# Reshaping a minibinder against MsbA

The target is the lipid A export ATP-binding/permease protein MsbA from Actinomycetes, possibly a single domain of it.

Target sequence: MREVVLVASHDADLFPGTITENISAGPYVDEALTAAAVDEVASALPNGVATAVTERGRSLSGGQRQRVALARALAVDAPVLVLHDPTTAVDTVTEARIAAGLAALRRGRTTIIVTTSPALLATTDRVVLLDDGRIVEQGSHAVLAARADYRAAVLA

Starting binder, 76 residues: SSAARRIERALRASFERNGFLYRMDDGQRERLLEELEEHFSEFSRADLRAILPVIEYLASYMAGRLVGIVIEKRRR

Predicted complex (target, then binder):
């Protein structure tokens, strides 16, 4: 039962193989590809999703690696998914698309995103603000944006 | 009471959907905390421990939710 929680972060290493092979960790590869905007990564590469990834990942940009790693985590379809900063190297337009795709794909599942990204936080059902090991406040992104401490962490 | 029955239904639905019990035992919490420390090394153990109640709550009462956690990186 405890193995139903998957923890994933943006800096997960990719292994040698194609982009598709790096994502094939569960039953929902195609949906995960779309939700993480890997189809856009593929369209920018001569070999698409068949593009070979080296051990050091030098064939992909940081944002491209983040999207492949996110797709891998999503494809597992874990009942509970905990993500750490999954889009820090992704541009804002693509990040907004990923936020929407993540929300749609994870419908019916529990997803927790540890992040300061306004785009991701705006799509959540609830935000929990932690400081020094304590829950300071919770509410929607829009409501919490009225707090100076929240704005300092998120809206800068 | 009515509130108690709502809580029971949420716990059952969460278990059936997510495989999570309303409350983790100490061993389960410690194993999850160790995994969080591995993946979130820039955050304090106290902040990461605070994520556990959020997971337990969501698994029990708010299954199917997308929750953001903002951790204030002040120190400590």
């Amino acid at each position: 039962m405890r193995e139903v929680v998957l923890v994933a972060s943006h800096d997960a290493d990719l292994f040698p193989g194609t982009i598709t092979e790096n994502i094939s960790a569960g039953p929902y590869v195609d949906e995960a590809l779309t939700a993480a905007a890997v189809d856009e990564v593929a369209s920018a590469l001569p070999n698409g999703v068949a593009t070979a990834v080296t051990e050091r990942g030098r064939s992909l940009s940081g944002g491209q690696r983040q999207r492949v790693a996110l797709a891998r985590a999503l494809a597992v379809d874990a009942p509970v998914l905990v993500l750490h900063d999954p889009t820090t190297a992704v541009d804002t337009v693509t990040e907004a698309r990923i936020a929407a795709g993540l929300a749609a794909l994870r419908r019916g599942r529990t997803t927790i995103i540890v992040t300061t990204s306004p785009a991701l936080l705006a799509t959540t059902d609830r935000v929990v603000l932690l400081d020094d090991g304590r829950i300071v406040e919770q509410g929607s992104h829009a409501v919490l944006a009225a707090r100076a401490d929240y704005r300092a962490a998120v809206l800068a | 009471s009515s509130a108690a029955r709502r809580i029971e239904r949420a716990l059952r639905a969460s278990f059936e959907r997510n495989g999570f019990l309303y409350r983790m035992d100490d061993g389960q919490r410690e194993r999850l905390l160790e995994e969080l420390e591995e993946h979130f090394s820039e955050f304090s153990r106290a902040d990461l421990r605070a994520i556990l109640p959020v997971i337990e709550y969501l698994a029990s009462y708010m299954a199917g939710r997308l929750v953001g956690i903002v951790i204030e990186k002040r120190r400590r």

The site centres on a target β-sheet. The binder's strand, residues 66–71, runs between target strands T111–V114 and R126–L130 and forms backbone hydrogen bonds with both. Binder helix 3 covers target I112, V128 and L130, while helix 2 lies by target V7 and H84.

All structures and binding outcomes here are computational predictions, and none has been measured. Each mutant is compared with its parent, the best design so far. Replacements are always in the binder, and the contact partners named belong to the target.

## H39→M/A50→K/L58→F

H39 touches V7 and S9, with a backbone hydrogen bond to H84. A50 rests against L130 and G133, and L58 against I112.

Predicted affinity is essentially unchanged, and the parent stays. M39 lies along V7–S9, K50 also reaches I135, and F58 exchanges I112 for a backbone bond to T110. Gains and losses may cancel.

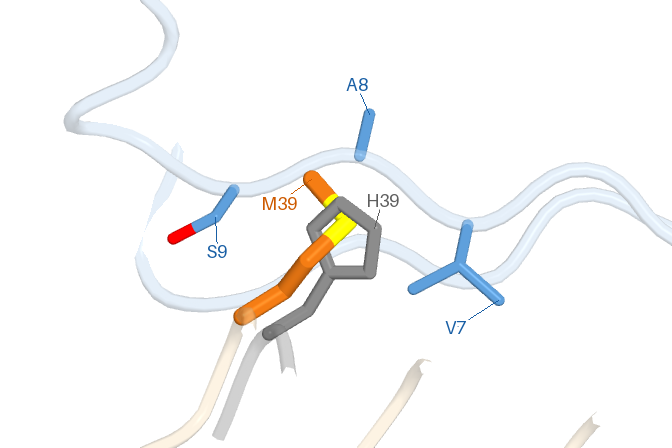
H39→M beside target V7, A8 and S9, with the old side chain gray, the new one orange and target residues blue. Each close-up shows one of several predicted models, with close polar atoms joined by dashes; the text follows the consensus of the predictions, so the two can differ.

## E35→I/D47→E/R76→H

E35 lies against V7, D47 hydrogen-bonds to the backbone of D132 and G133, and R76 grazes D132.

Predicted binding is weaker, so the mutant is dropped. Its placement on the target is uncertain. Glutamate may be too long to reproduce the bonds that aspartate makes to the loop, but any of the replacements could be responsible.

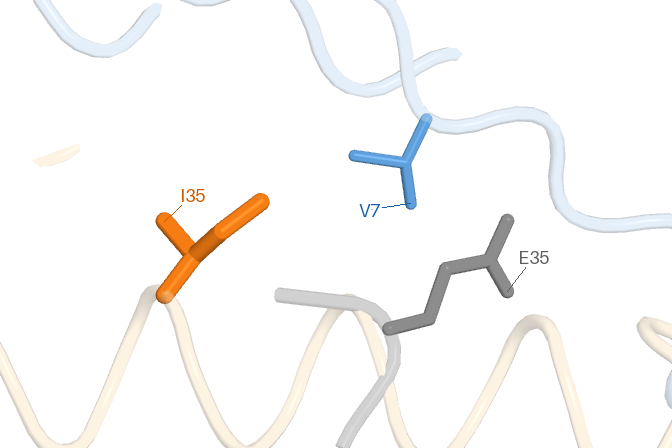
E35→I near target V7.

## L36→Q/Y57→Q/I71→F

L36 contacts V7, Y57 has no consistent partner, and I71 sits against V114 and L130.

Predicted affinity falls, and the parent is retained. No reliable binding geometry emerges. Plausibly, glutamine weakens a hydrophobic contact at 36, or a rigid ring crowds the space at 71.

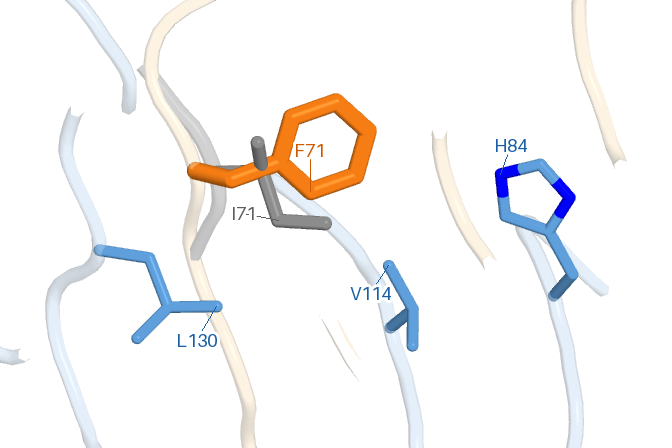
I71→F with target H84, V114 and L130.

## F40→M/L66→Q

F40 spans V7, V82, L83, H84 and V114. L66 touches A103, T111, I113 and T124, and its backbone bonds to D125.

The pair is predicted to be advantageous and becomes the new parent. M40 keeps only H84 and V114. Q66 loses I113 but extends the backbone pairing to R126. A neutral amide may suit this threonine-lined end of the strand, although the two replacements cannot be credited separately.

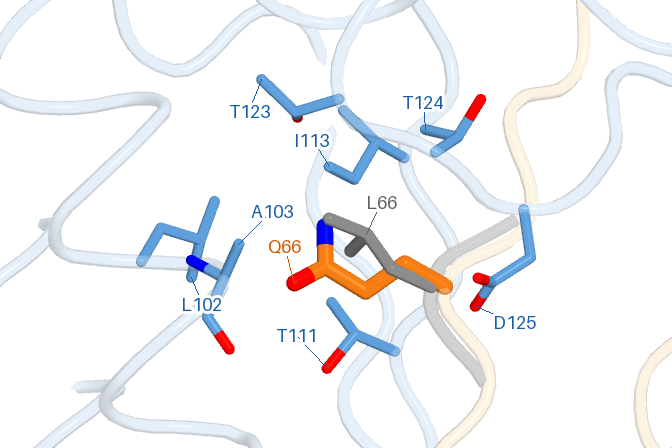
L66→Q among target A103, T111, I113, T124 and D125.

## A4→G/Q28→M/G64→D

A4 brushes V136, Q28 touches M1, and G64 makes a backbone bond with R109.

These replacements are predicted to be tolerated, without a gain that would displace the parent. G4 and M28 find no lasting partner. D64 bonds to the backbone of G108 while binder R65 takes over the link to R109, suggesting that this loop can rearrange its bonds.

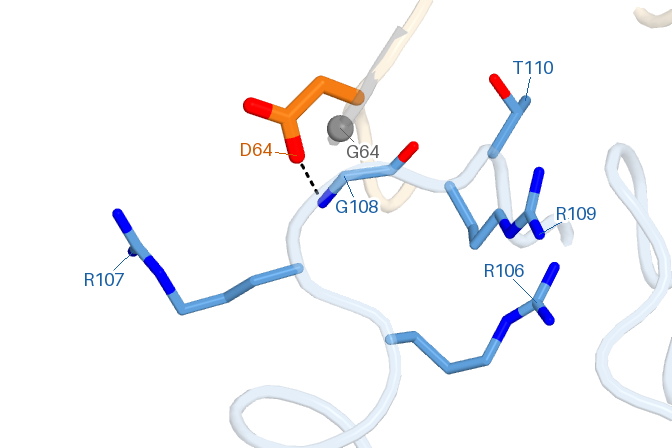
G64→D beside the target segment R106–T110.

## L11→H/H39→S/Q66→S

L11 is in faint contact with I135. H39 touches V7 and S9 and bonds to H84, while Q66 lies against A103, T111 and T124 and pairs with D125 and R126.

Predicted binding holds level, and the parent continues. The pose shifts, bringing H11 to target F15, E21 and R72. S39 makes only light contacts. S66 gives up A103 and T111 but adds hydrogen bonds to D125, which may compensate for its smaller size.

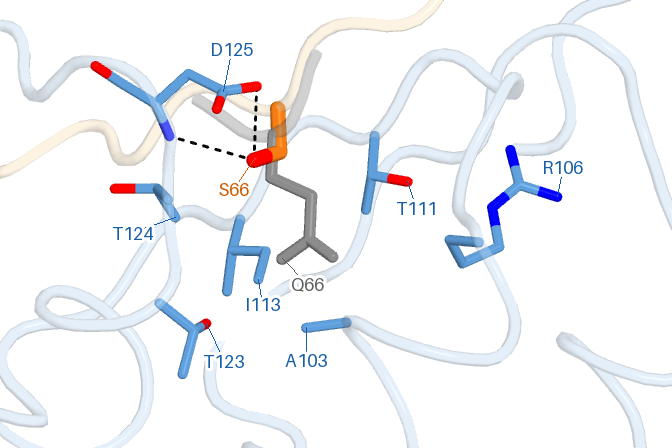
Q66→S with target A103, T111, T124 and D125.

## Q28→E/L32→T/V54→L

Q28 contacts M1, L32 skims V5 and V7, and V54 has no steady partner in this parent.

Predicted affinity rises, and all three replacements are carried forward. E28 and T32 make only marginal contacts, whereas L54 reaches L130 and I135. The longer side chain probably fills space over the hydrophobic sheet, making it the likeliest contributor, though it is not tested alone.

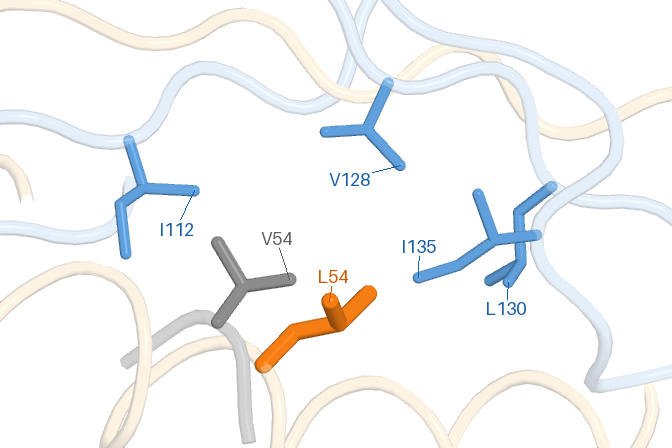
V54→L facing target I112, V128, L130 and I135.

## M62→S/Q66→E/V67→Q

M62 leans on R126. Q66 touches A103, T111 and T124 and bonds to the backbones of A103 and D125. V67 pairs with T111 and I113.

The combination is predicted to be severely damaging and is discarded. The mutant cannot be placed with confidence. E66 would bring a negative charge close to D125, and Q67 a long polar group into the paired strand; either might disrupt the pairing.

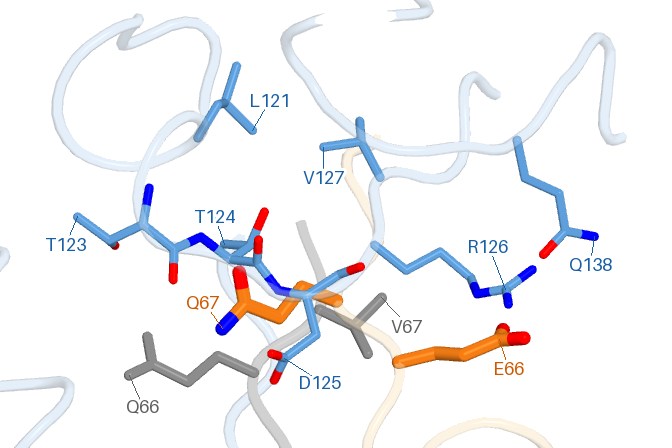
Q66→E and V67→Q near target L121 and T123–V127.

## R5→Y/M62→V/Q66→K

R5 has no regular target contact, M62 rests on R126, and Q66 sits among A103, T111 and T124.

Predicted binding is much weaker, leaving the parent in place. Y5 and V62 have no steady partners. K66 still pairs through its backbone but loses T111, and binder G64 loses its bond to T110. Position 66 may disfavor either charge. However, both mutants with a charge there also shorten M62, which is an equally possible cause.

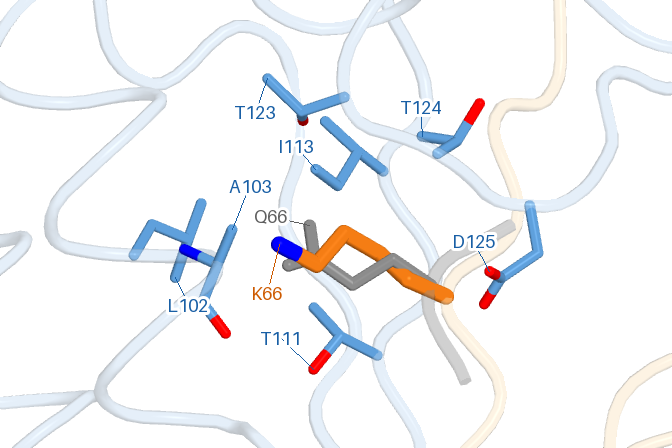
Q66→K among target A103, T111, T124 and D125.

## M24→R/G68→E/R74→H

M24 grazes V5, and R74 grazes D131 and D132. G68, in mid-strand, forms backbone bonds with R126 and V128.

Predicted affinity falls sharply, and the mutant is set aside. It has no dependable pose. Since the other two positions are peripheral, the main suspect is E68: a position occupied by glycine inside a sheet may have no room for a charged side chain.

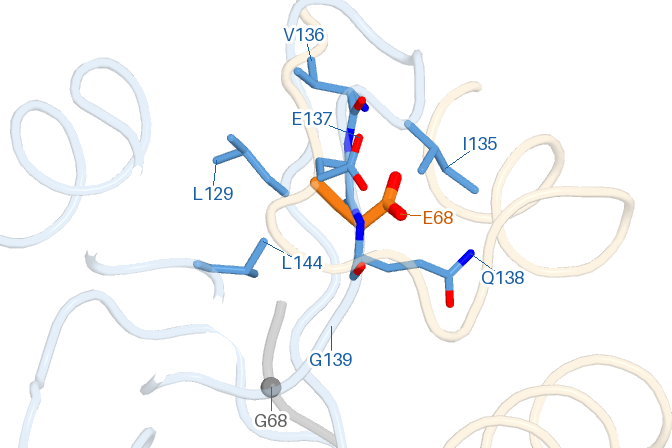
G68→E with target L129, I135–G139 and L144.

## F43→I/I69→Y/I71→F

F43 touches H84. I69 contacts I112, V114 and L130 and pairs with I113 and T115, while I71 contacts V114 and L130.

Predicted binding weakens greatly, so the parent stands. The docking is again uncertain. Two aromatic rings probably overfill the space that the isoleucines share, consistent with the earlier mutant containing F71.

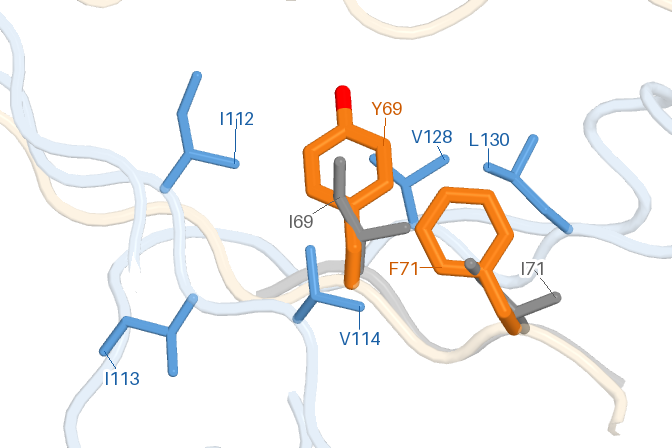
I69→Y and I71→F against target I112, V114, V128 and L130.

## S14→A/E42→K/V67→A

S14 has no stable target contact. E42 hydrogen-bonds to H84 but lies near the like-charged D85. V67 pairs with T111 and I113.

Predicted binding is stronger, and this mutant takes over as parent. A14 remains without a partner, and A67 keeps the strand bonds. K42 only brushes H10 and D85, so relief of charge repulsion is a more plausible benefit than a new bond. Binder E35 now bonds to H84, while binder M40 loses H84 and V114.

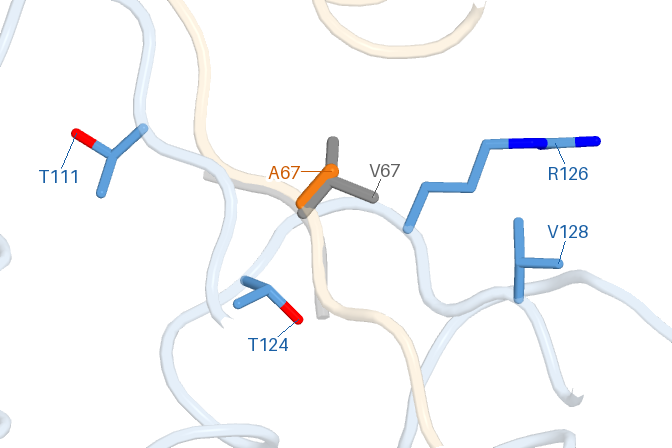
V67→A near target T111, T124, R126 and V128.

## A10→E/T32→L/E72→R

Neither A10 nor T32 contacts the target consistently. E72 makes a backbone bond with L130 and touches A153 and D131, whose negative charge it shares.

Predicted affinity rises, giving a new parent. E10 forms a salt bridge with R126, and the restored L32 contacts L6. R72 keeps the backbone bond and turns the repulsion with D131 into a salt bridge. Better charge matching is a likely explanation, even though binder R6 now approaches target R126.

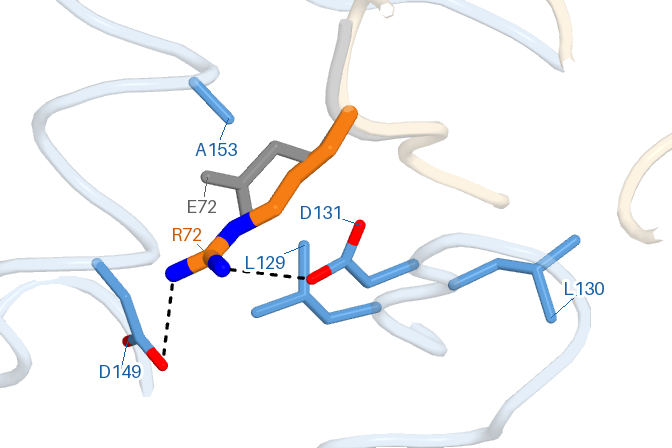
E72→R with target L129, L130, D131, D149 and A153.

## K42→E/G64→P/I69→V

K42 lightly touches D85, and the backbone of G64 bonds to T110. I69 contacts I112 and V114 and pairs with I113 and T115.

These changes are predicted to be highly damaging and are not kept. E42 restores the repulsion with D85, P64 lies against D125 and R126, and V69 trades I112 for L130. Binder E10 also loses its salt bridge. Proline's rigidity and lack of a backbone NH may upset the approach to the strand, but the causes are entangled.

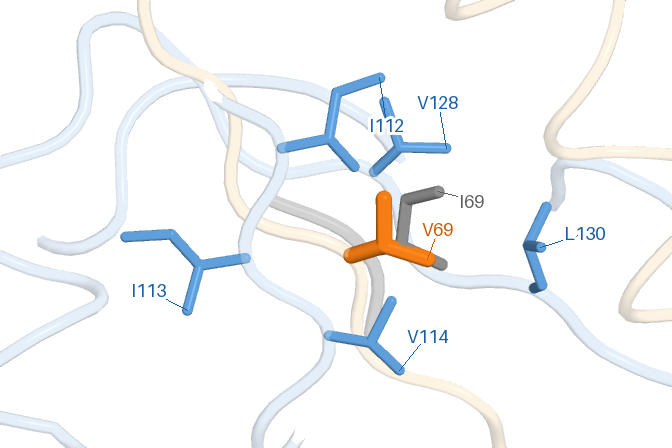
I69→V beside target I112, V114, V128 and L130.

## A46→L/Y57→L

A46 sits against D132, and Y57 now hydrogen-bonds to R126 and Q138.

Predicted affinity drops steeply, and the parent remains. Neither leucine holds a target contact, and the bridge from binder E10 to R126 disappears. Leucine cannot replace the tyrosine hydroxyl's bonds, and it may be too bulky at 46 to sit beside the loop.

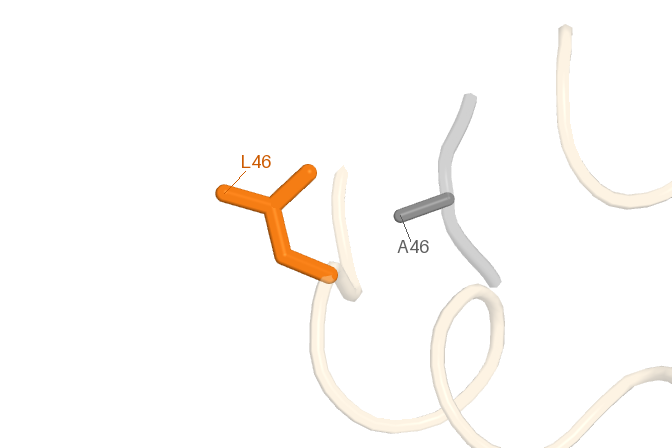
A46→L, with no target residue close enough to be drawn.

## F43→Y/I69→L/R72→L

F43 only skims H84, I69 lies against I112 and V114, and R72 forms its salt bridge with D131.

Predicted binding is far weaker, so the mutant is rejected. Y43 gains a hydrogen bond to H84, L69 exchanges I112 for V128, and L72 touches L129, D131 and D149. The lost salt bridge may matter, as may the loss of isoleucine's strand-favoring β-branched shape.

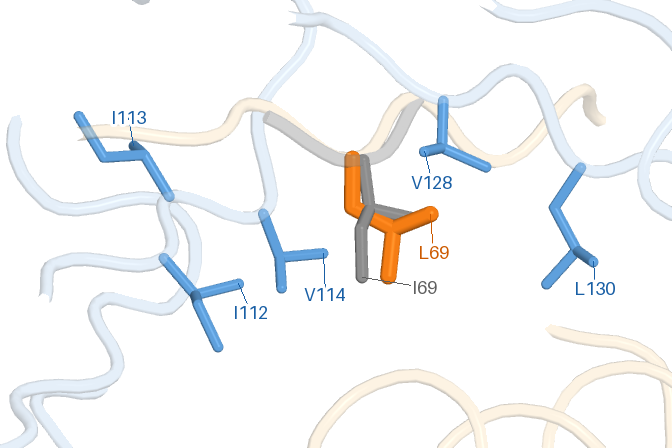
I69→L with target I112, V114, V128 and L130.

## F43→Y/I51→L/G64→P

F43 and I51 make slight contact with H84 and L130, respectively. G64 bonds to T110 through its backbone.

A large fall in predicted affinity leaves the parent unchanged. Y43 again bonds to H84, and L51 still grazes L130. P64 touches G108 but loses the T110 bond, and binder E28 loses V4. Proline is again suspect, although Y43 also appears only in much weaker predictions.

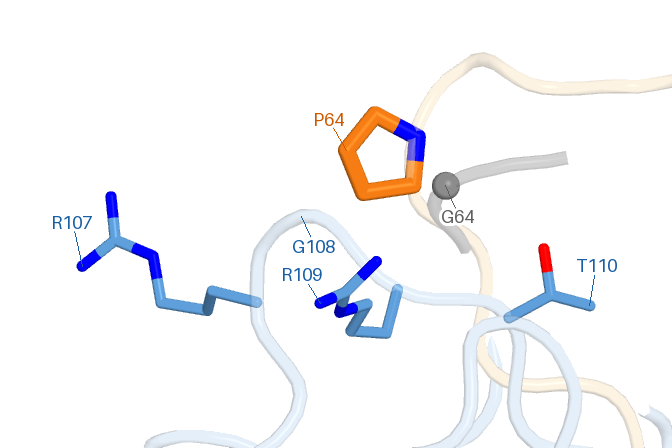
G64→P beside the target segment R107–T110.

## E35→K/A59→I/Q66→N

E35 hydrogen-bonds to H84, and A59 brushes V80, T110 and I112. Q66 touches A103, T111 and T124, bonds to T123 and pairs with D125.

The set is predicted to be very damaging and is abandoned. K35 leaves H84 for a salt bridge with E3, and I59 contacts V80. N66 bonds to T111 but loses A103 and T123, while binder E10 loses R126. The new contacts may pull the binder from a better arrangement. Short length at 66 is an insufficient explanation, since a mutant with serine there is predicted to be tolerated.

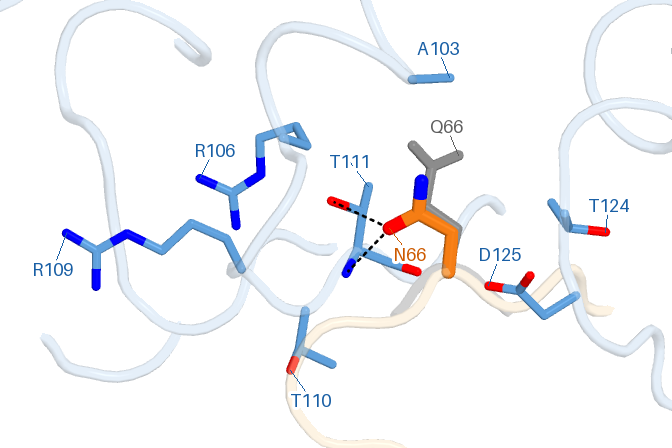
Q66→N among target A103, T111, T124 and D125.

## Y57→W/M62→Y/V70→L

Y57 bonds to R126 and Q138, and M62 touches D125 and R126. V70 contacts L121, L129, Y150 and V154 while pairing with V128 and L130.

Predicted binding is weaker, and the parent is kept. W57 loses the tyrosine's hydrogen bonds, though Y62 makes one to R126. L70 exchanges L121 and V154 for T116 and A153, and the binder's E10 salt bridge is lost. The larger side chains probably fit less well.

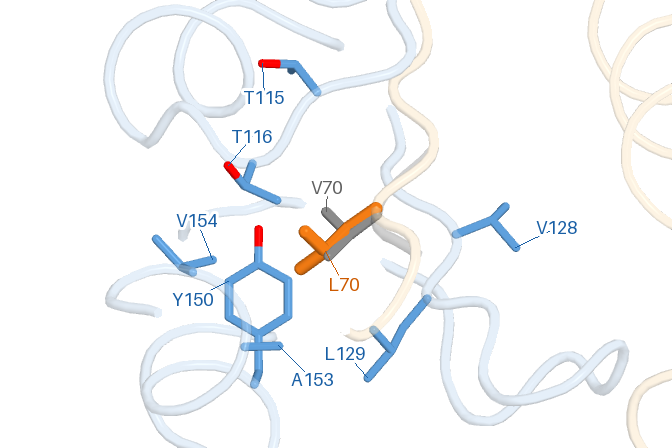
V70→L with target T116, L129, Y150, A153 and V154.

## The resulting design

The best design overall is the A10→E/T32→L/E72→R mutant, which inherits F40→M, L66→Q, Q28→E, V54→L, S14→A, E42→K and V67→A. Its modelled interface is confident, and its predicted binding is far stronger than that of the starting binder.

Final sequence: SSAARRIERELRAAFERNGFLYRMDDGERERLLEELEEHMSKFSRADLRAILPLIEYLASYMAGRQAGIVIRKRRR

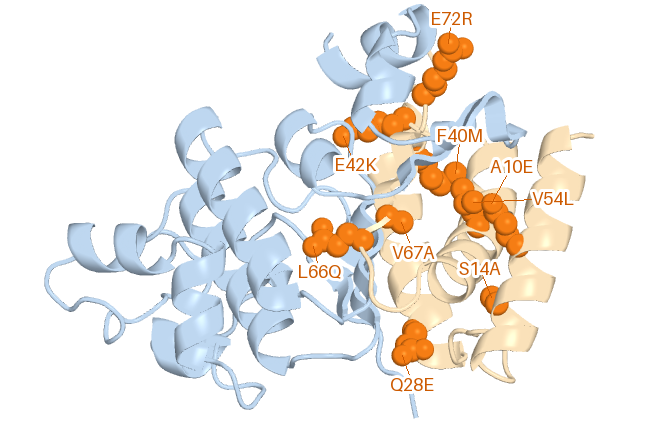
The final complex, with the target pale blue, the binder pale orange and side chains that differ from the start as orange spheres.

## What this target wants

Every mutant combines replacements, so preferences at single positions are inferences. The predictions favor a binder strand paired on both sides, with neutral glutamine at 66, small residues at 67 and 68, and β-branched I69, V70 and I71. On binder helix 3, they favor hydrophobic L54, I55 and L58 over the target's sheet, a small residue at 46, D47 bonding to the target's D132–G133 loop, and Y57 and M62 beside target R126.

Around the rim, they favor complementary charges: binder E10 opposite target R126, binder R72 opposite target D131, and lysine rather than glutamate at 42 near target D85. Binder E35 supplies a hydrogen bond to target H84.

The predictions argue against aromatic rings at 69 and 71, charges at 66 and 68, proline at 64, shorter side chains at 62, and loss of the tyrosine at 57.